Substitutions in a minibinder directed at a bacterial HAD hydrolase

The target, a bacterial HAD hydrolase of family IA, has the sequence: MSYRLAIFDFDGTLADSWPFFLSVFNDIADQHGFRRVDAEQAERLRHYGPRDVMRHVGMPAWKLPFASRSFIDRMRAVTGAGRIPLFDGIGPILRELDRAGVRLAVVSSNAEENVRAVLGPELAALMRQYECGMSIFGKAARIRKVVRLASTPPSQALYVGDQTTDADAARRAGIGFGAVSWGYAPIETLRRVAPEREFGAPADLLSLARR

The starting design, a 68-residue minibinder, has the sequence: EKVSKKYSKELEKVLDKFFDDDGHDHHFDDESMKKFMKSLHKVLKEHGFEEFADHGFSFLFFLLMFFS

Folding the sequences together gives this model.
């Protein structure tokens, strides 16, 4: 079994960005007077919805527009400073997949300029398509667009991600989902959606090229 | 950051309506999100915060992504 097209989510899949996102959260908490969250608390809060998180940290809803302005500024600063690393080994893995003939693409809620900045010019050039933006909606349509433009049968395309929302997007787009174990969602949670593939470590992504 | 009680209540009402089922899996279809954003932006406009409309709730969506 082989895939002709691998479509990647970015944050938590290729980029080890969640610790930096937590630091941005805590900077905003300091700036706007609500409680910080450490890594252990963040793990427990994964099962909360946004409103329950806001209650837990003491953030009133009226602060959302002000926190949002701060969030955008801080995310731009973190990305521009080059502080977000790729997961260990991702660079060589992307090069090998490209060399083996697997077409590579990114579908991400993150901004394209941020994705390109974290990848760097050499790795960014390996991605044949970018469908990016700050919306968690429309991801299925973006995946379908990538599949259509790649002229790839849906059965030979895989969407690789780290959250159940990625699995939902792949399902709605009519392609398989590859779950990574090293990202945001616990692998147990991802197994409940019956992913077509499960990857235990970044190096396992090389199996996408196996024929 | 001075805000009226009316603004706070209206914003809470819009958020509670969007997140009022027991699941943290909310409707993520384009139409539901458009209605939600329209309601949020209306509250911003009515209370003199239209300057925040372009960025207005990106932190809420970050929370949705990061903690859901």
């Amino acid at each position: 079994m082989s895939y002709r097209l691998a479509i990647f989510d970015f944050d938590g899949t290729l980029a080890d960005s969640w610790p930096f996102f937590l630091s941005v959260f805590n900077d905003i908490a300091d700036q706007h007077g609500f409680r910080r969250v450490d890594a252990e608390q963040a793990e427990r809060l994964r099962h909360y919805g946004p409103r329950d998180v806001m209650r837990h940290v003491g953030m009133p809803a009226w602060k959302l527009p002000f926190a949002s302005r701060s969030f955008i500024d801080r995310m731009r600063a973190v990305t521009g400073a080059g502080r977000i690393p790729l997961f260990d080994g991702i660079g060589p893995i992307l090069r090998e997949l490209d060399r083996a003939g697997v077409r590579l693409a990114v579908v991400s809620s993150n901004a394209e300029e941020n994705v390109r900045a974290v990848l760097g010019p050499e790795l960014a050039a390996l991605m044949r398509q970018y469908e990016c933006g700050m919306s968690i909606f429309g991801k299925a349509a973006r995946i379908r667009k990538v599949v259509r433009l790649a002229s790839t049968p849906p059965s030979q395309a895989l969407y690789v991600g780290d959250q159940t929302t990625d699995a939902d997007a792949a399902r709605r787009a009519g392609i398989g989902f590859g779950a990574v174990s090293w990202g945001y969602a616990p692998i147990e949670t991802l197994r409940r959606v019956a992913p077509e593939r499960e990857f235990g470590a970044p190096a396992d992504l090389l199996s996408l090229a196996r024929r | 950051e001075k805000v009226s009680k009316k603004y706070s209540k209206e914003l809470e009402k819009v958020l509670d309506k969007f997140f009022d089922d027991d699941g943290h899996d909310h409707h993520f279809d384009d139409e539901s999100m458009k209605k939600f954003m329209k309601s949020l932006h209306k509250v911003l406009k009515e209370h003199g915060f239209e300057e925040f409309a372009d960025h207005g709730f990106s932190f809420l969506f970050f929370l949705l992504m990061f903690f859901s």

The site is largely helical. The binder's first helix lies against the target's Pro50, Arg51, Ala61 and Trp62. Its third helix runs past the target's Leu64, Pro65, Ser68, Arg69 and Ile72 toward an aromatic patch formed by Trp18, Phe21, Phe25 and Phe71. Nothing here has been tested experimentally, and all structures and effects on binding are computed. Each variant is compared with the parent sequence, the best design up to that point, and all substitutions are in the binder.

1. The first variant has aspartate in place of His55, a third-helix residue that rests on the target's Ile72. A large loss is predicted, and no reliable binding pose emerges. Exchanging a ring for a short, charged group may remove packing that this parent needs, although there is no dependable structure in which to check.

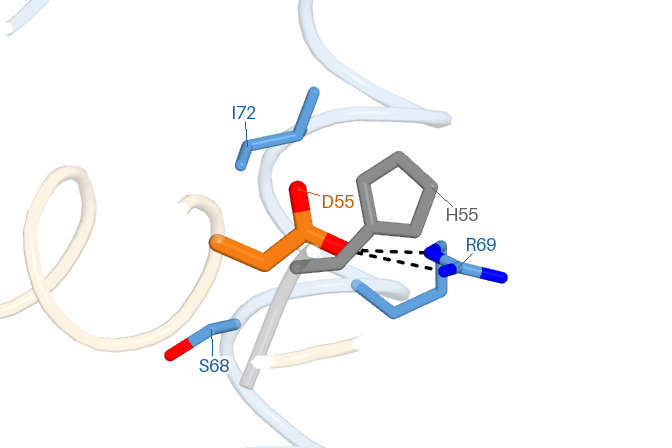
Aspartate in place of His55 near the target's Ser68, Arg69 and Ile72, with the old side chain gray, the new one orange and target residues blue. Each close-up shows one of several predicted models, with close polar atoms joined by dashes; the text counts only contacts that most of the models share.

2. This variant has glutamine in place of Glu1, leucine in place of Phe49 and alanine in place of Leu60. On the target, Glu1 touches Trp62 and Phe66, Phe49 touches Phe66, and Leu60 touches Leu64. The combination is predicted to be damaging. Leu49 and Ala60 keep their partners, while Gln1 only grazes the target's Phe66. The smaller side chains probably bury less nonpolar surface, but their effects cannot be separated.

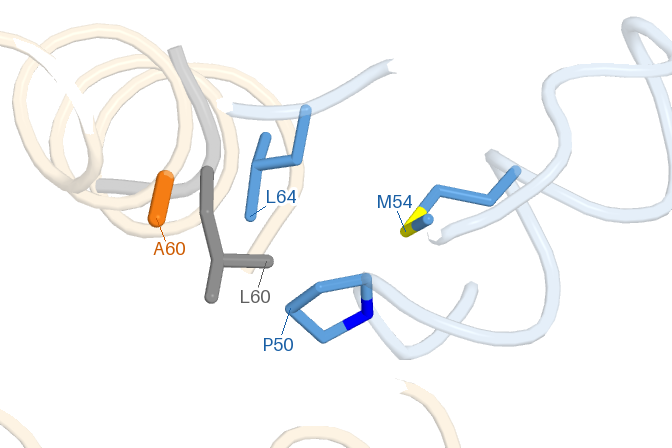
Alanine in place of Leu60, with the target's Pro50, Met54 and Leu64.

3. Methionine is put in place of Phe19, whose ring extends from the first helix onto the target's Pro50 and Arg51. The change is predicted to be severely damaging, leaving the binder without a well-defined position. A flat ring stacks well on proline and arginine, and flexible methionine may be a poor substitute despite being hydrophobic.

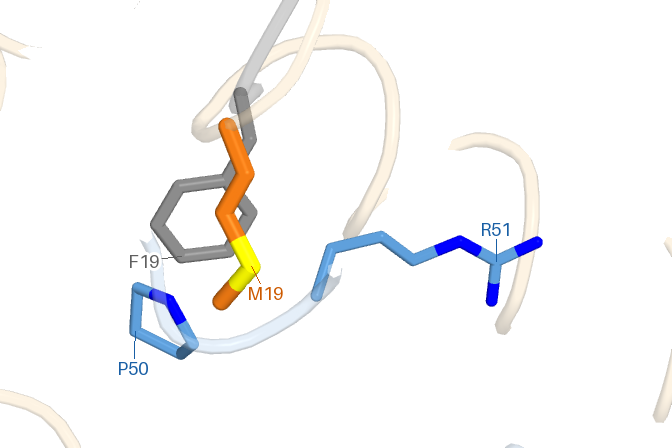
Methionine in place of Phe19, beside the target's Pro50 and Arg51.

4. Here asparagine stands in place of Phe19, glutamine in place of Glu51 and leucine in place of Phe62. In the parent sequence, Phe19 covers the target's Pro50 and Arg51, Glu51 forms a salt bridge with its Arg69, and Phe62 meets its Phe21, Phe25 and Phe71. The result is a predicted loss, with a shifted pose. Asn19 hydrogen-bonds to the target's Asp52 and Arg51 backbone, but Gln51 has no lasting partner and Leu62 keeps only Phe21. The new polar bonds apparently do not repay the lost rings and charge pair.

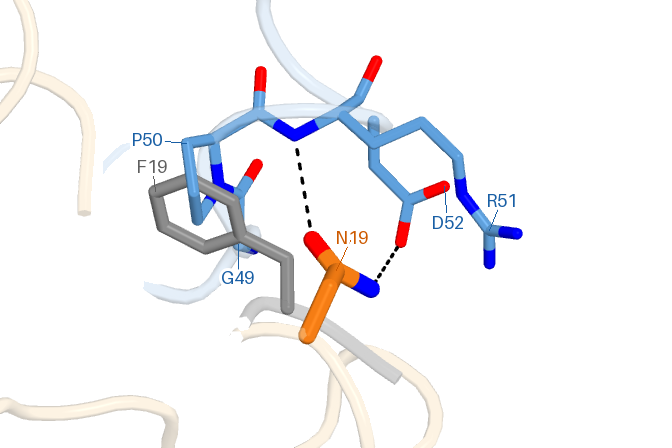
Asparagine in place of Phe19 near the target's Gly49, Pro50, Arg51 and Asp52, with the old binder superimposed on the new pose.

5. Glutamine in place of Glu1 is combined with alanine in place of Ser58 and leucine in place of Phe66. Glu1 lies on the target's Trp62 and Phe66, and Ser58 hydrogen-bonds to its Ser68. The binder's Phe66 contacts the target's Trp18, Phe21, Leu22 and Tyr184. The set is predicted to be tolerated, with no clear advantage, and is not carried forward. Gln1 disengages, Ala58 keeps the backbone bond to Ser68, and Leu66 settles against the target's Trp18 and Phe25. Leucine may supply enough hydrophobic surface here.

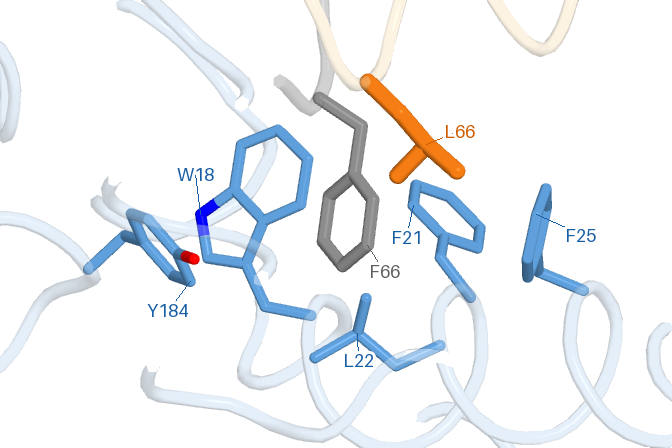
Leucine in place of Phe66, among the target's Trp18, Phe21, Leu22, Phe25 and Tyr184.

6. Three loop positions change, with aspartate in place of His24, glutamine in place of Phe28 and isoleucine in place of Phe67. His24 brushes the target's His47 and Tyr48, Phe28 has no persistent contact, and Phe67 sits among the target's Phe25, Ala42, Leu45 and Val53. A large predicted loss follows, and the pose becomes uncertain. Removal of the well-packed Phe67 ring is a plausible cause, though the other substitutions could disturb the binder's own loop.

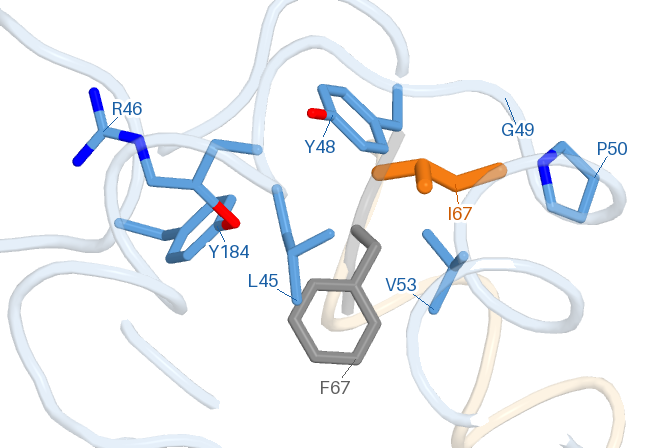
Isoleucine in place of Phe67, with the target's Leu45, Arg46, Tyr48, Pro50, Val53 and Tyr184.

7. This variant carries histidine in place of Asp30, arginine in place of Leu64 and lysine in place of Met65. Asp30, in the second helix, skims the target's Phe137 and Gly138, while Leu64 touches its Pro50 and Met65 its Trp18 and Phe21. The changes are predicted to be tolerated, and the parent sequence stays. His30 rests on Phe137 and Arg64 still reaches Pro50. Lys65 pairs with the target's Asp9 but also approaches its Lys139, so attraction may be offset by repulsion and lost packing.

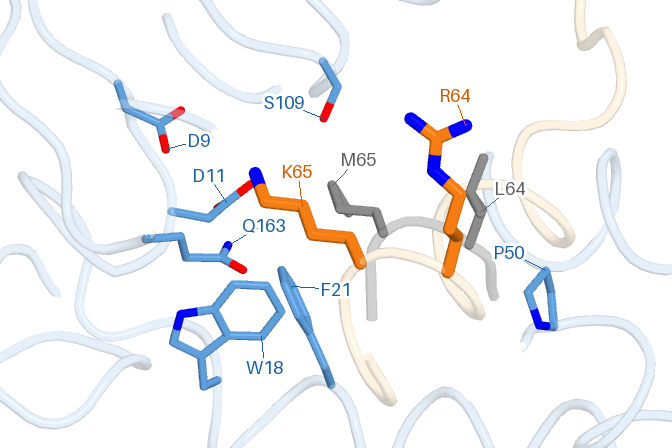
Lysine in place of Met65 and arginine in place of Leu64, near the target's Asp9, Asp11, Trp18, Phe21 and Pro50.

8. Tryptophan is introduced in place of Asp16, a first-helix residue salt-bridged to the target's Arg51. It is predicted to be damaging. Trp16 lies against the target's Arg51 and Met54, but the salt bridge goes, as does the one from the binder's Glu12 to Arg51. Charge pairing seems more valuable here than added bulk.

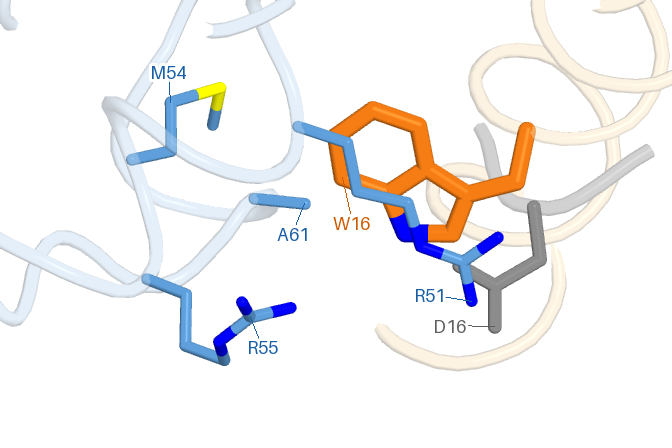
Tryptophan in place of Asp16, with the target's Arg51, Met54, Arg55 and Ala61.

9. Alanine in place of Ser8 accompanies glutamate in place of Phe28 and alanine in place of Ser58. Ser8 touches the target's Trp62, Phe28 has no stable partner, and Ser58 bonds to the target's Ser68 while contacting its Phe71 and Ile72. The outcome is a predicted loss. Both alanines keep their neighbours, and Glu28 just reaches the target's Arg172. Ala58 also appears in the tolerated variant 5, which casts some suspicion on the other substitutions, but the contacts offer no clear explanation.

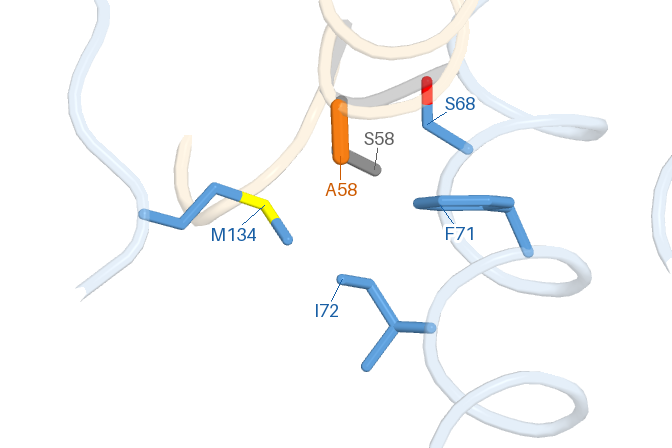
Alanine in place of Ser58, near the target's Ser68, Phe71, Ile72 and Met134.

10. Tryptophan is set in place of Phe59, which projects from the third helix into a pocket lined by the target's Phe25, Ile28, Phe34, Met59, Ala67, Ser68 and Phe71. The substitution is predicted to be severely damaging, and no convincing complex forms. The pocket probably fits a phenyl ring too closely to accept the larger indole.

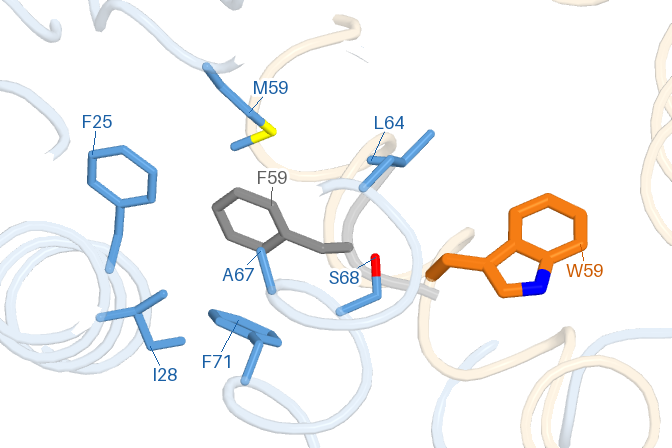
Tryptophan in place of Phe59, with the target's Phe25, Ile28, Met59, Ala67, Ser68 and Phe71.

11. Arginine is placed at position 52 instead of phenylalanine, whose ring lies in the third helix across the target's Pro65, Phe66 and Arg69. A loss is predicted. Of these partners, Arg52 keeps only Phe66. It likely covers the nonpolar surface less well, and a positive charge is poorly suited to the vicinity of Arg69.

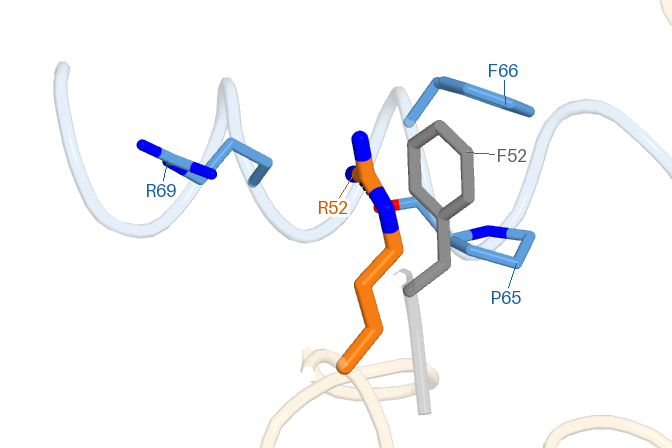
Arginine in place of Phe52, beside the target's Pro65, Phe66 and Arg69.

12. This variant has tyrosine in place of Leu15 and leucine in place of both Phe57 and Phe59. On the target, Leu15 contacts Arg51, Ala61 and Leu64, Phe57 contacts Leu64 and Pro65, and Phe59 fills the pocket between Phe25 and Phe71. The predicted loss is large, and the binder finds no trustworthy pose. Leucine may underfill that pocket, or tyrosine may crowd the first helix, but neither is tested alone.

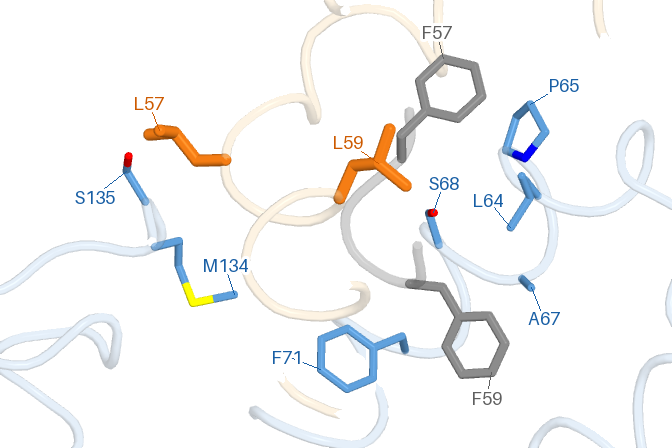
Leucine in place of Phe59 and Phe57, with the variant superimposed on the earlier design's pose, near the target's Leu64, Pro65, Ala67, Ser68 and Phe71.

13. Valine is put in place of Gly56, a third-helix residue whose backbone hydrogen-bonds to the target's Ser68. The substitution is predicted to be advantageous, and the variant becomes the parent sequence. Val56 gives up that bond but packs against the target's Leu64 and Pro65, probably filling space that glycine leaves empty. Elsewhere, the binder's Asp16 gains a salt bridge to the target's Arg55, and its His55 now touches Ser68.

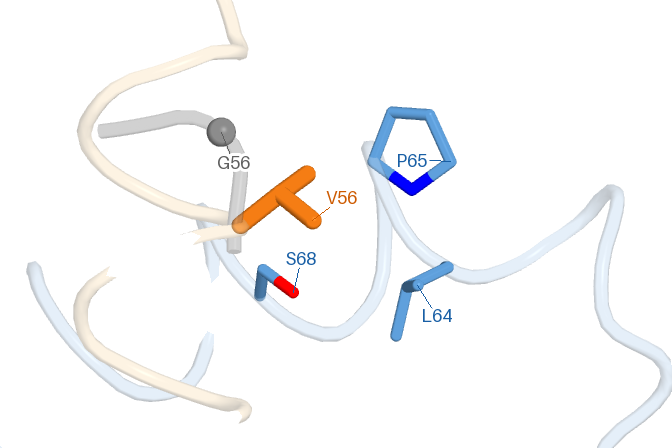
Valine in place of Gly56, with the target's Leu64, Pro65 and Ser68.

14. With Val56 retained, methionine is introduced in place of both Glu1 and Leu11, and aspartate in place of His55. In this parent, Glu1 has no consistent contact, Leu11 touches the target's Ala61, and His55 lies against its Ser68, Arg69 and Ile72. The result is a predicted gain, and all three substitutions are carried forward. Met1 grazes the target's Trp62, Met11 extends to its Leu64, and Asp55 keeps the histidine's partners while forming a salt bridge with Arg69. The same aspartate is predicted to be severely damaging in variant 1, so its effect appears to depend on context. Val56 may hold the helix where the charges can pair, though the methionines could also be responsible.

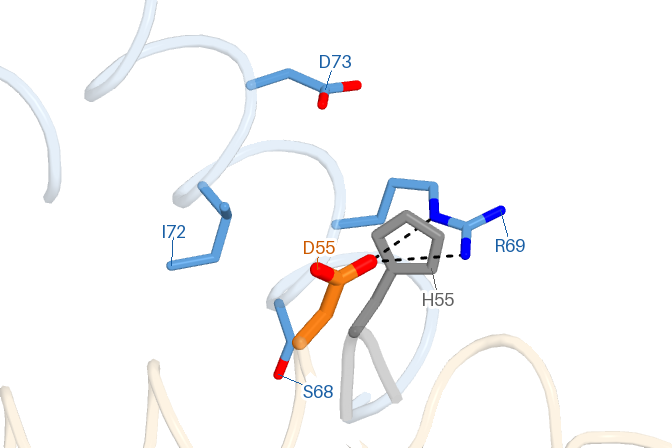
Aspartate in place of His55, near the target's Ser68, Arg69, Ile72 and Asp73.

15. Lysine in place of Ser8 is combined with glutamate in place of Met65 and glutamine in place of Ser68. Ser8 touches the target's Trp62, Met65 touches its Trp18, and the binder's terminal Ser68 only skims its Arg46. Together they are predicted to be advantageous and are kept. Lys8 remains on Trp62. Gln68 makes backbone hydrogen bonds with the target's Arg46 and Tyr48 and also bonds to its Gln163. The backbone of Glu65 bonds to Gln163 too, although its charge lies close to the target's Asp9 and Asp162. A better-anchored chain end may outweigh this repulsion, but no single substitution can be credited.

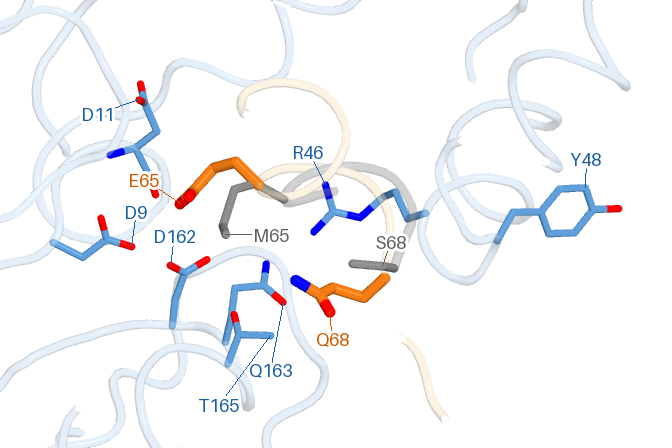
Glutamate in place of Met65 and glutamine in place of Ser68, with the target's Asp9, Asp11, Arg46, Tyr48, Asp162 and Gln163.

The best design overall is variant 15, with the sequence: MKVSKKYKKEMEKVLDKFFDDDGHDHHFDDESMKKFMKSLHKVLKEHGFEEFADDVFSFLFFLLEFFQ

It differs from the start by Met1, Lys8, Met11, Asp55, Val56, Glu65 and Gln68. The cumulative predicted gain is large, and the interface is modelled with confidence.

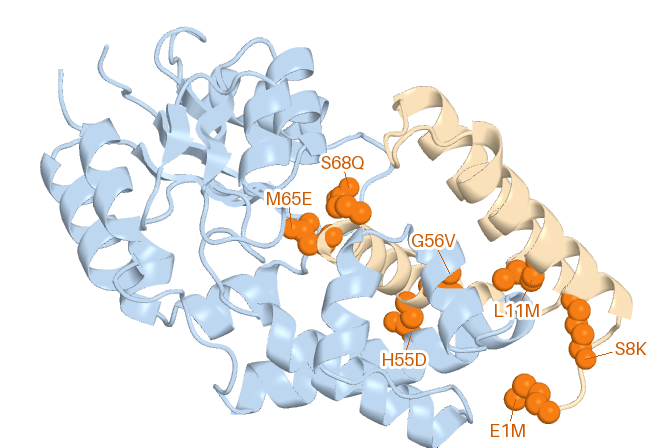
The whole final complex, with the target pale blue, the binder pale orange and side chains that differ from the start as orange spheres.

The predictions favor a binder with closely fitted hydrophobic side chains. Single substitutions support phenylalanine at binder position 19 against the target's Pro50 and Arg51, at 52 across its Pro65 and Phe66, and at 59 beside its Phe25 and Phe71. They also favor valine over glycine at 56, against the target's Leu64 and Pro65. The binder's Phe62 and Phe67 appear worth keeping on the aromatic patch, though that evidence comes from combined substitutions.

Around this core, the predictions favor acidic residues facing the target's arginines: Glu12 and Asp16 toward Arg51, and Glu51 toward Arg69, joined by Asp55 in the company of Val56, Met1 and Met11. A terminal glutamine that bonds to the target's loops accompanies a further predicted gain, while position 65 shows no clear charge preference. The changes to avoid are enlarging Phe59, replacing the rings at 19 and 52 with flexible or charged side chains, and trading the salt bridge at 16 for bulk.